# Tuning an antibody against a pyridoxamine 5'-phosphate oxidase domain protein

The target, a pyridoxamine 5'-phosphate oxidase N-terminal domain-containing protein from Candidatus Wolfebacteria: MNLTEKQKELLNRRKVVALATASKDADPQVTFVEINLVEDDDLVFTDNQMTTARNNILENGKVVLMAFEQDYGYCLKLFGTAQYHTGGERFEYVKHLADNEGFSPRAAVVITIEHVIEFS

The starting antibody Fv: VH: QVQLLQSGAELVRPGSSVKISCKASGYDFTLAFIHWVKQRPGQGLEWIGQIFPFFDAIHYNGNFRDKATLTADKSSSTAYMHLSSLTSEDSAVYFCARQLVSLPYNFYWGQGTLVTVSA VL: DIQMTQSPASLSVSVGETVTITCRASENIDGALIWYQQKQGKSPQLLVYAASNLLDGVPSRFSGSGSGTQYSLKINSLQSEDFGSYYCQHVYDDPLTFGAGTKLEIK

Antibody residues carry H: or L: for the heavy or light chain and are numbered sequentially along each, while unprefixed residues belong to the target. Every structure and binding outcome here was predicted, and nothing was measured.

At the start, CDR-H1 and CDR-H2 lay against a patch formed by the target's strand residues V16, F32 and F68, with R14 and K15 alongside. CDR-H3 ran from that patch past E34 to N48, Q49, D99 and F103. The light chain met the loop carrying G102, F103 and S104.

## 1. H:F55I

The predicted effect of H:F55I was positive. This CDR-H2 phenylalanine had packed against F32 and F68, whereas isoleucine touched only F68. A lost contact does not explain a gain, though a compact hydrophobic side chain may have fitted more easily beside the target's rings. The mutation was carried forward.

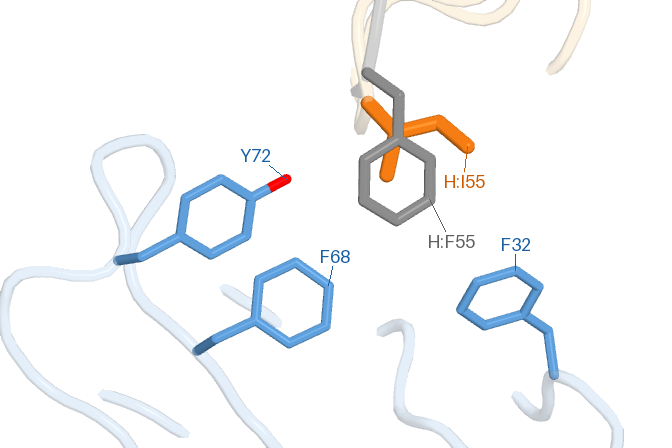
H:F55I near F32, F68 and Y72, with the old side chain in gray, the new one in orange and target residues in blue. These views use one predicted model apiece and draw its polar contacts as dashes; the description keeps to bonds found in a majority of the models.

## 2. L:Y49L

L:Y49L was predicted to destabilize the complex severely and was dropped. The framework tyrosine had rested on F103 and hydrogen-bonded to the backbone of S104. With leucine, the antibody could not be placed reliably. Leucine is hydrophobic but has neither a flat ring nor a hydroxyl, and one or both probably mattered.

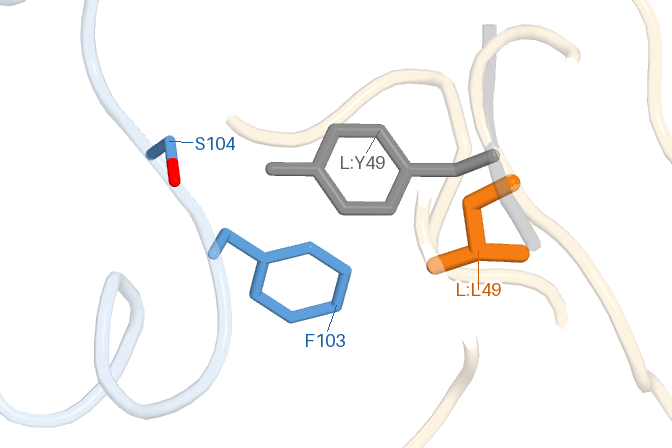
L:Y49L with the target's F103 and S104.

## 3. L:Y49R

Arginine at the same position, L:Y49R, brought a large predicted loss and was also discarded. Again the binding geometry was uncertain. Arginine can donate hydrogen bonds, but it is charged and flexible. Together, the two substitutions suggested that this spot needed tyrosine's rigid shape and its reach from F103 to S104.

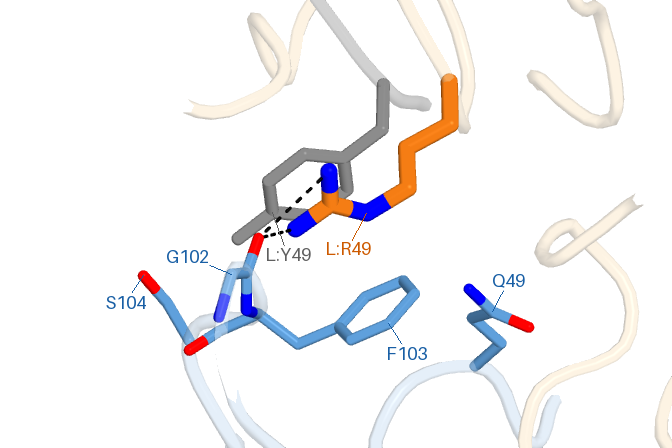
L:Y49R alongside Q49, G102, F103 and S104 of the target.

## 4. H:S102D

Predicted binding was reduced by H:S102D, so serine stayed. In CDR-H3, it had packed on E34 and used its backbone to hydrogen-bond with N48. Aspartate preserved both interactions, touched V33 and bonded to the E34 backbone, but it also brought a negative charge close to that glutamate. Repulsion probably outweighed the additions. Nearby, H:Y105 lost its hydrogen bond to Q49.

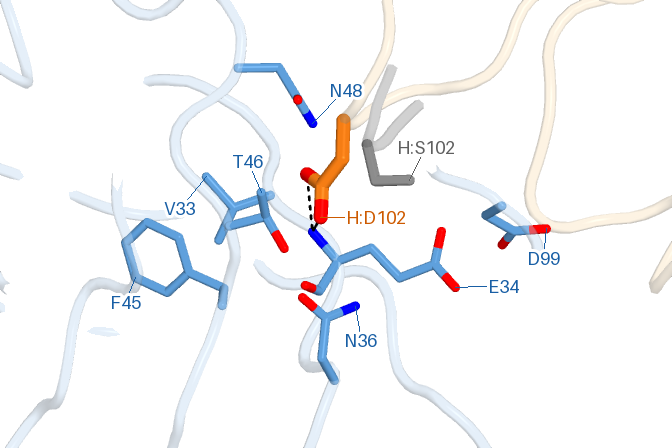
H:S102D among target residues including V33, E34, N48 and D99.

## 5. H:I55H

H:I55H was predicted to be strongly deleterious, and isoleucine was retained. Its packing against F68 gave way to a model with no dependable arrangement of the partners. Both phenylalanine and isoleucine had been accommodated here, so histidine's polarity was a likelier problem than its ring.

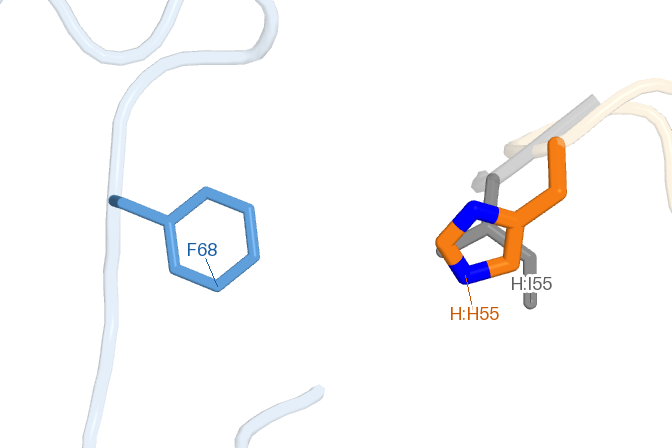
H:I55H beside the target's F68.

## 6. L:D56H

With L:D56H, predicted binding was essentially unchanged, and the mutation was not adopted. Both residues at this CDR-L2 position packed on G102 and made a backbone-to-backbone hydrogen bond with it. Such a bond needs no particular side chain, which may be why the negative charge was dispensable.

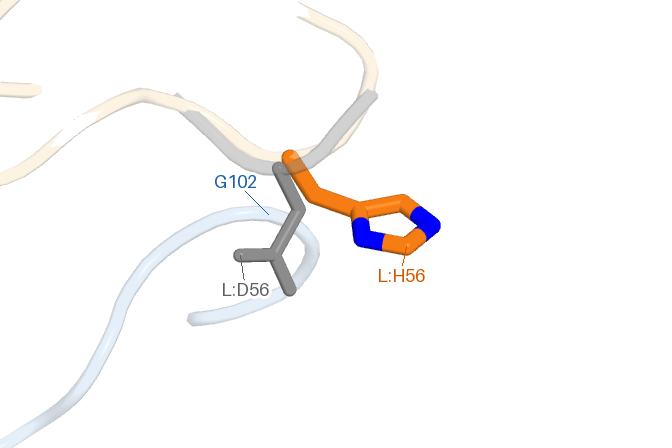
L:D56H next to G102 of the target.

## 7. H:Y105F

H:Y105F was predicted to be neutral, leaving tyrosine in the best design so far. This CDR-H3 residue had both packed on Q49 and hydrogen-bonded to it. Phenylalanine kept only the packing, suggesting that the hydroxyl added little. Near a protein surface, water can often replace a lost hydrogen-bond partner.

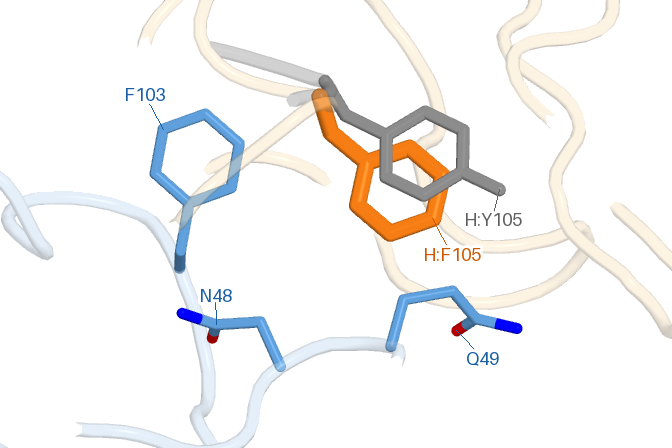
H:Y105F with the target's N48, Q49 and F103.

## 8. H:F54K

The predicted effect of H:F54K was strongly negative, so it was set aside. The CDR-H2 ring had nestled against R14, V16 and F68, and without it the prediction did not settle on a trustworthy complex. Lysine would put a charge against hydrophobic groups and near the like-charged R14, either of which could have been costly.

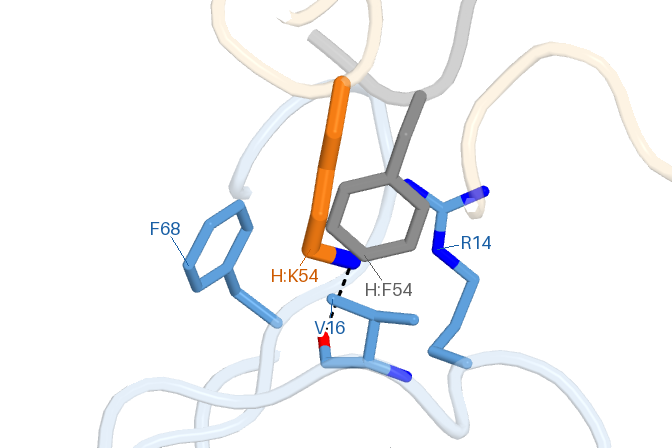
H:F54K near the target's R14, V16 and F68.

## 9. H:L100Y

H:L100Y gave a predicted loss and was not kept. Leucine and tyrosine both packed on D99 from this CDR-H3 position, so the contacts offered no clear explanation. The larger ring found no new partner and may have crowded the loop.

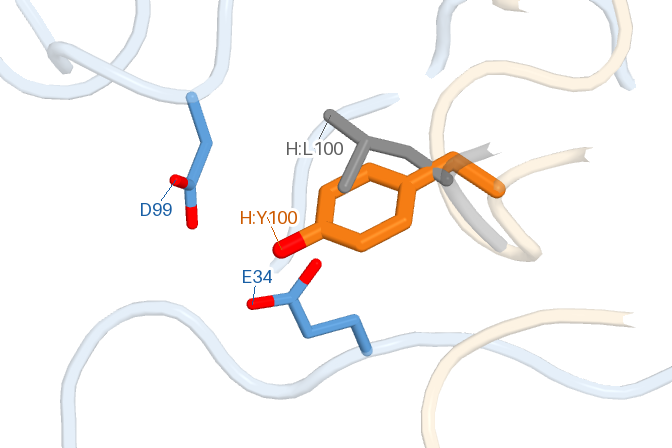
H:L100Y beside E34 and D99 of the target.

## 10. H:Y105W

H:Y105W was predicted to stabilize the complex and joined H:F55I in the best design so far. Tryptophan gave up the hydrogen bond to Q49 but still packed on that residue, and it now reached F103 too. Since phenylalanine had made no difference here, the benefit probably came from the broader ring spanning both target residues.

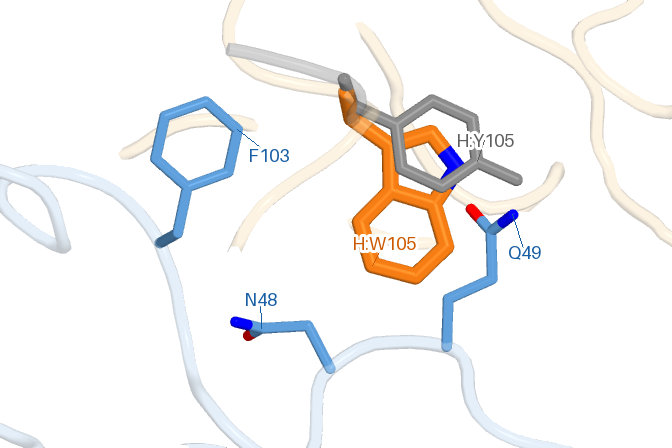
H:Y105W with N48, Q49 and F103 of the target.

## 11. L:N53K

L:N53K had no appreciable predicted effect and was left out. The CDR-L2 asparagine had made no consistent contact with the target, and the longer lysine only grazed S104 and R106. The position seemed too peripheral for the added charge to matter.

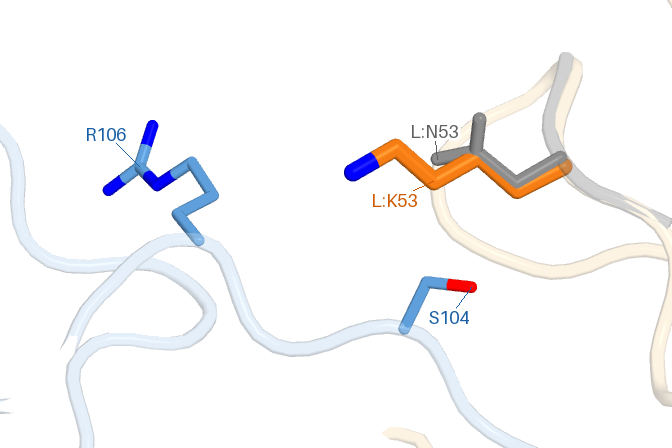
L:N53K near the target's S104 and R106.

## 12. L:L55Y

Predicted binding was also about the same after L:L55Y, so leucine remained. Either side chain lay against G102 and F103 from CDR-L2. Leucine apparently covered this surface well enough, and the ring and hydroxyl picked up nothing further.

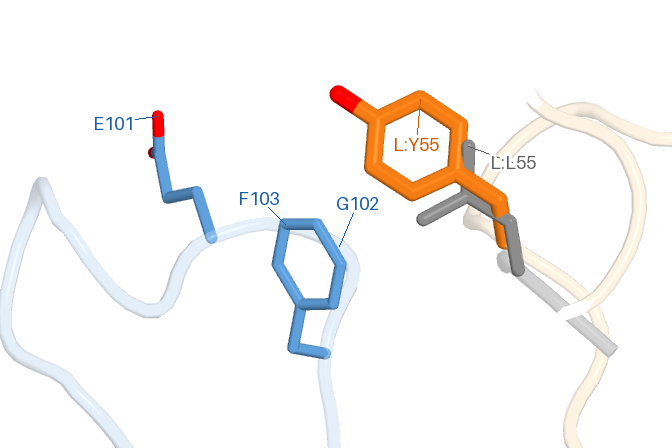
L:L55Y alongside the target's E101, G102 and F103.

## 13. H:F54Y

H:F54Y was predicted to be neutral and was not carried forward. Tyrosine preserved the packing on R14, V16 and F68 and added a hydrogen bond to the V16 backbone. That bond may only have repaid the cost of taking a hydroxyl out of water. Set beside the lysine result, this pointed to the uncharged ring as the useful feature.

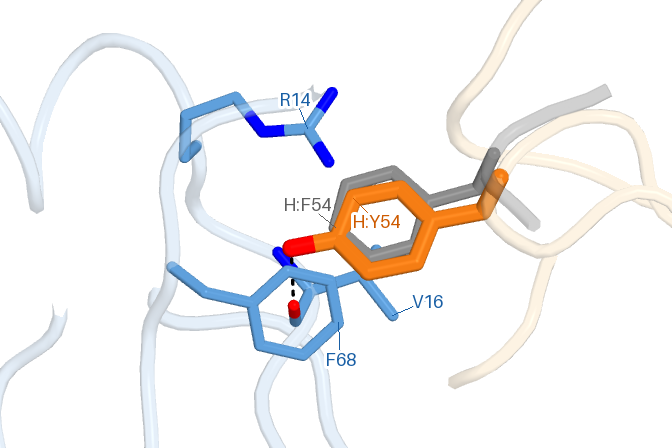
H:F54Y with R14, V16 and F68 of the target.

## 14. H:L103F

For H:L103F, the predicted effect was negative, and the best design so far stood. This CDR-H3 leucine had fitted against the target's N48, N100 and F103. Phenylalanine kept N48 and F103 but lost touch with N100. A bulky nonpolar ring may have suited this asparagine-lined space poorly, despite its aromatic neighbor.

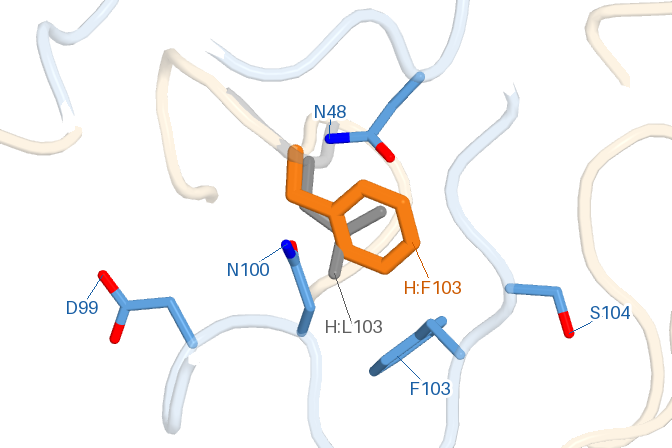
H:L103F among the target's N48, D99, N100, F103 and S104.

## 15. H:V101L

H:V101L was predicted to be deleterious and was discarded. Valine and leucine touched the same strand residues from CDR-H3, namely V16, F32 and V33, so the contacts did not account for the loss. The shorter valine may simply have matched the available space better.

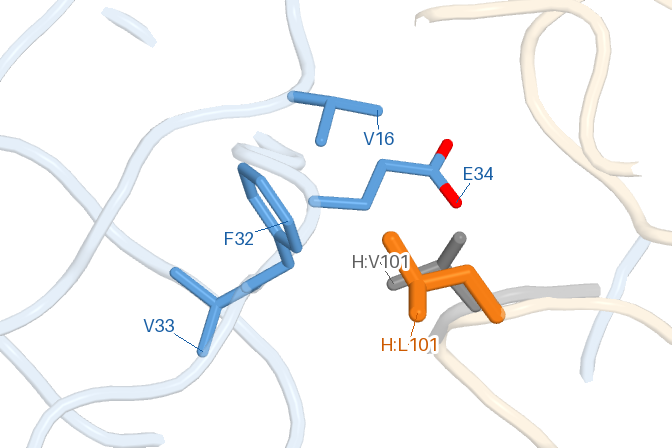
H:V101L against the target's V16, F32, V33 and E34.

## 16. H:L103N

H:L103N produced a large predicted gain and was adopted. Where leucine had packed on N48, N100 and F103, asparagine stayed against N48 and hydrogen-bonded to N100 and the D99 backbone. Its small amide probably satisfied polar groups that neither leucine nor phenylalanine could.

The surrounding contacts shifted as well. H:S102 switched its hydrogen bond from E34 to D99, H:V101 left F32, and both H:V101 and H:L31 came to pack on E34. Some of the benefit may have come from this resettling.

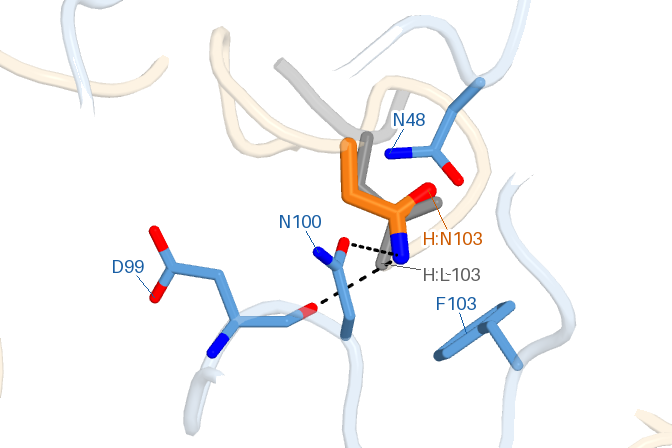
H:L103N with the target's N48, D99, N100 and F103.

## The final design

The best design overall combined H:F55I, H:Y105W and H:L103N: VH: QVQLLQSGAELVRPGSSVKISCKASGYDFTLAFIHWVKQRPGQGLEWIGQIFPFIDAIHYNGNFRDKATLTADKSSSTAYMHLSSLTSEDSAVYFCARQLVSNPWNFYWGQGTLVTVSA VL: DIQMTQSPASLSVSVGETVTITCRASENIDGALIWYQQKQGKSPQLLVYAASNLLDGVPSRFSGSGSGTQYSLKINSLQSEDFGSYYCQHVYDDPLTFGAGTKLEIK

Its predicted binding was greatly improved over the start, and its interface was modelled with confidence. In that model, H:I55 touched both F32 and F68, H:F52 packed on V16 and F32, and H:W105 also hydrogen-bonded to the N48 backbone.

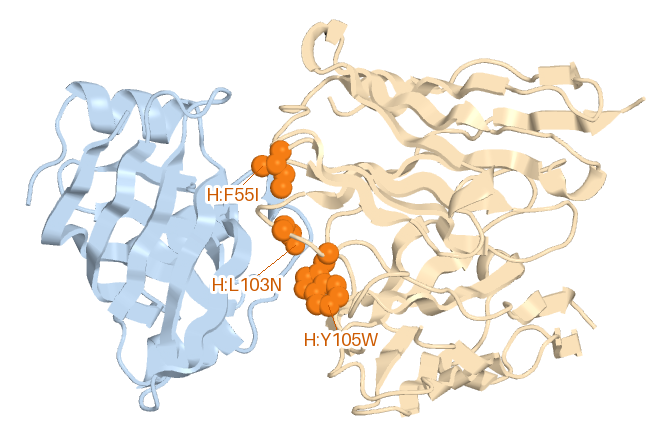
The whole final complex, with the target in pale blue, the antibody in pale orange and side chains that differ from the start as orange spheres.

## What this target wants from a binder

On the patch around V16, F32 and F68, the predictions favored well-fitted hydrophobic side chains: phenylalanine or tyrosine at H:54, isoleucine at H:55 and valine at H:101. Lysine at H:54 and histidine at H:55 brought large predicted losses.

Around E34, N48, D99 and N100, they favored small, uncharged hydrogen-bonding residues, with serine at H:102 and especially asparagine at H:103. They argued against an acid beside E34 and against extra bulk at H:100, H:101 or H:103.

Around the target's F103, aromatic side chains were preferred at two positions. Tryptophan at H:105 bridged to Q49, and tyrosine at L:49 reached the S104 backbone, where neither leucine nor arginine could stand in for it. L:53, L:55 and L:56 each tolerated the one substitution tried.

Extra hydrogen bonds alone did not ensure a predicted gain. The predictions favored them where a small, neutral side chain met a polar part of the target, with snug hydrophobic packing on either side.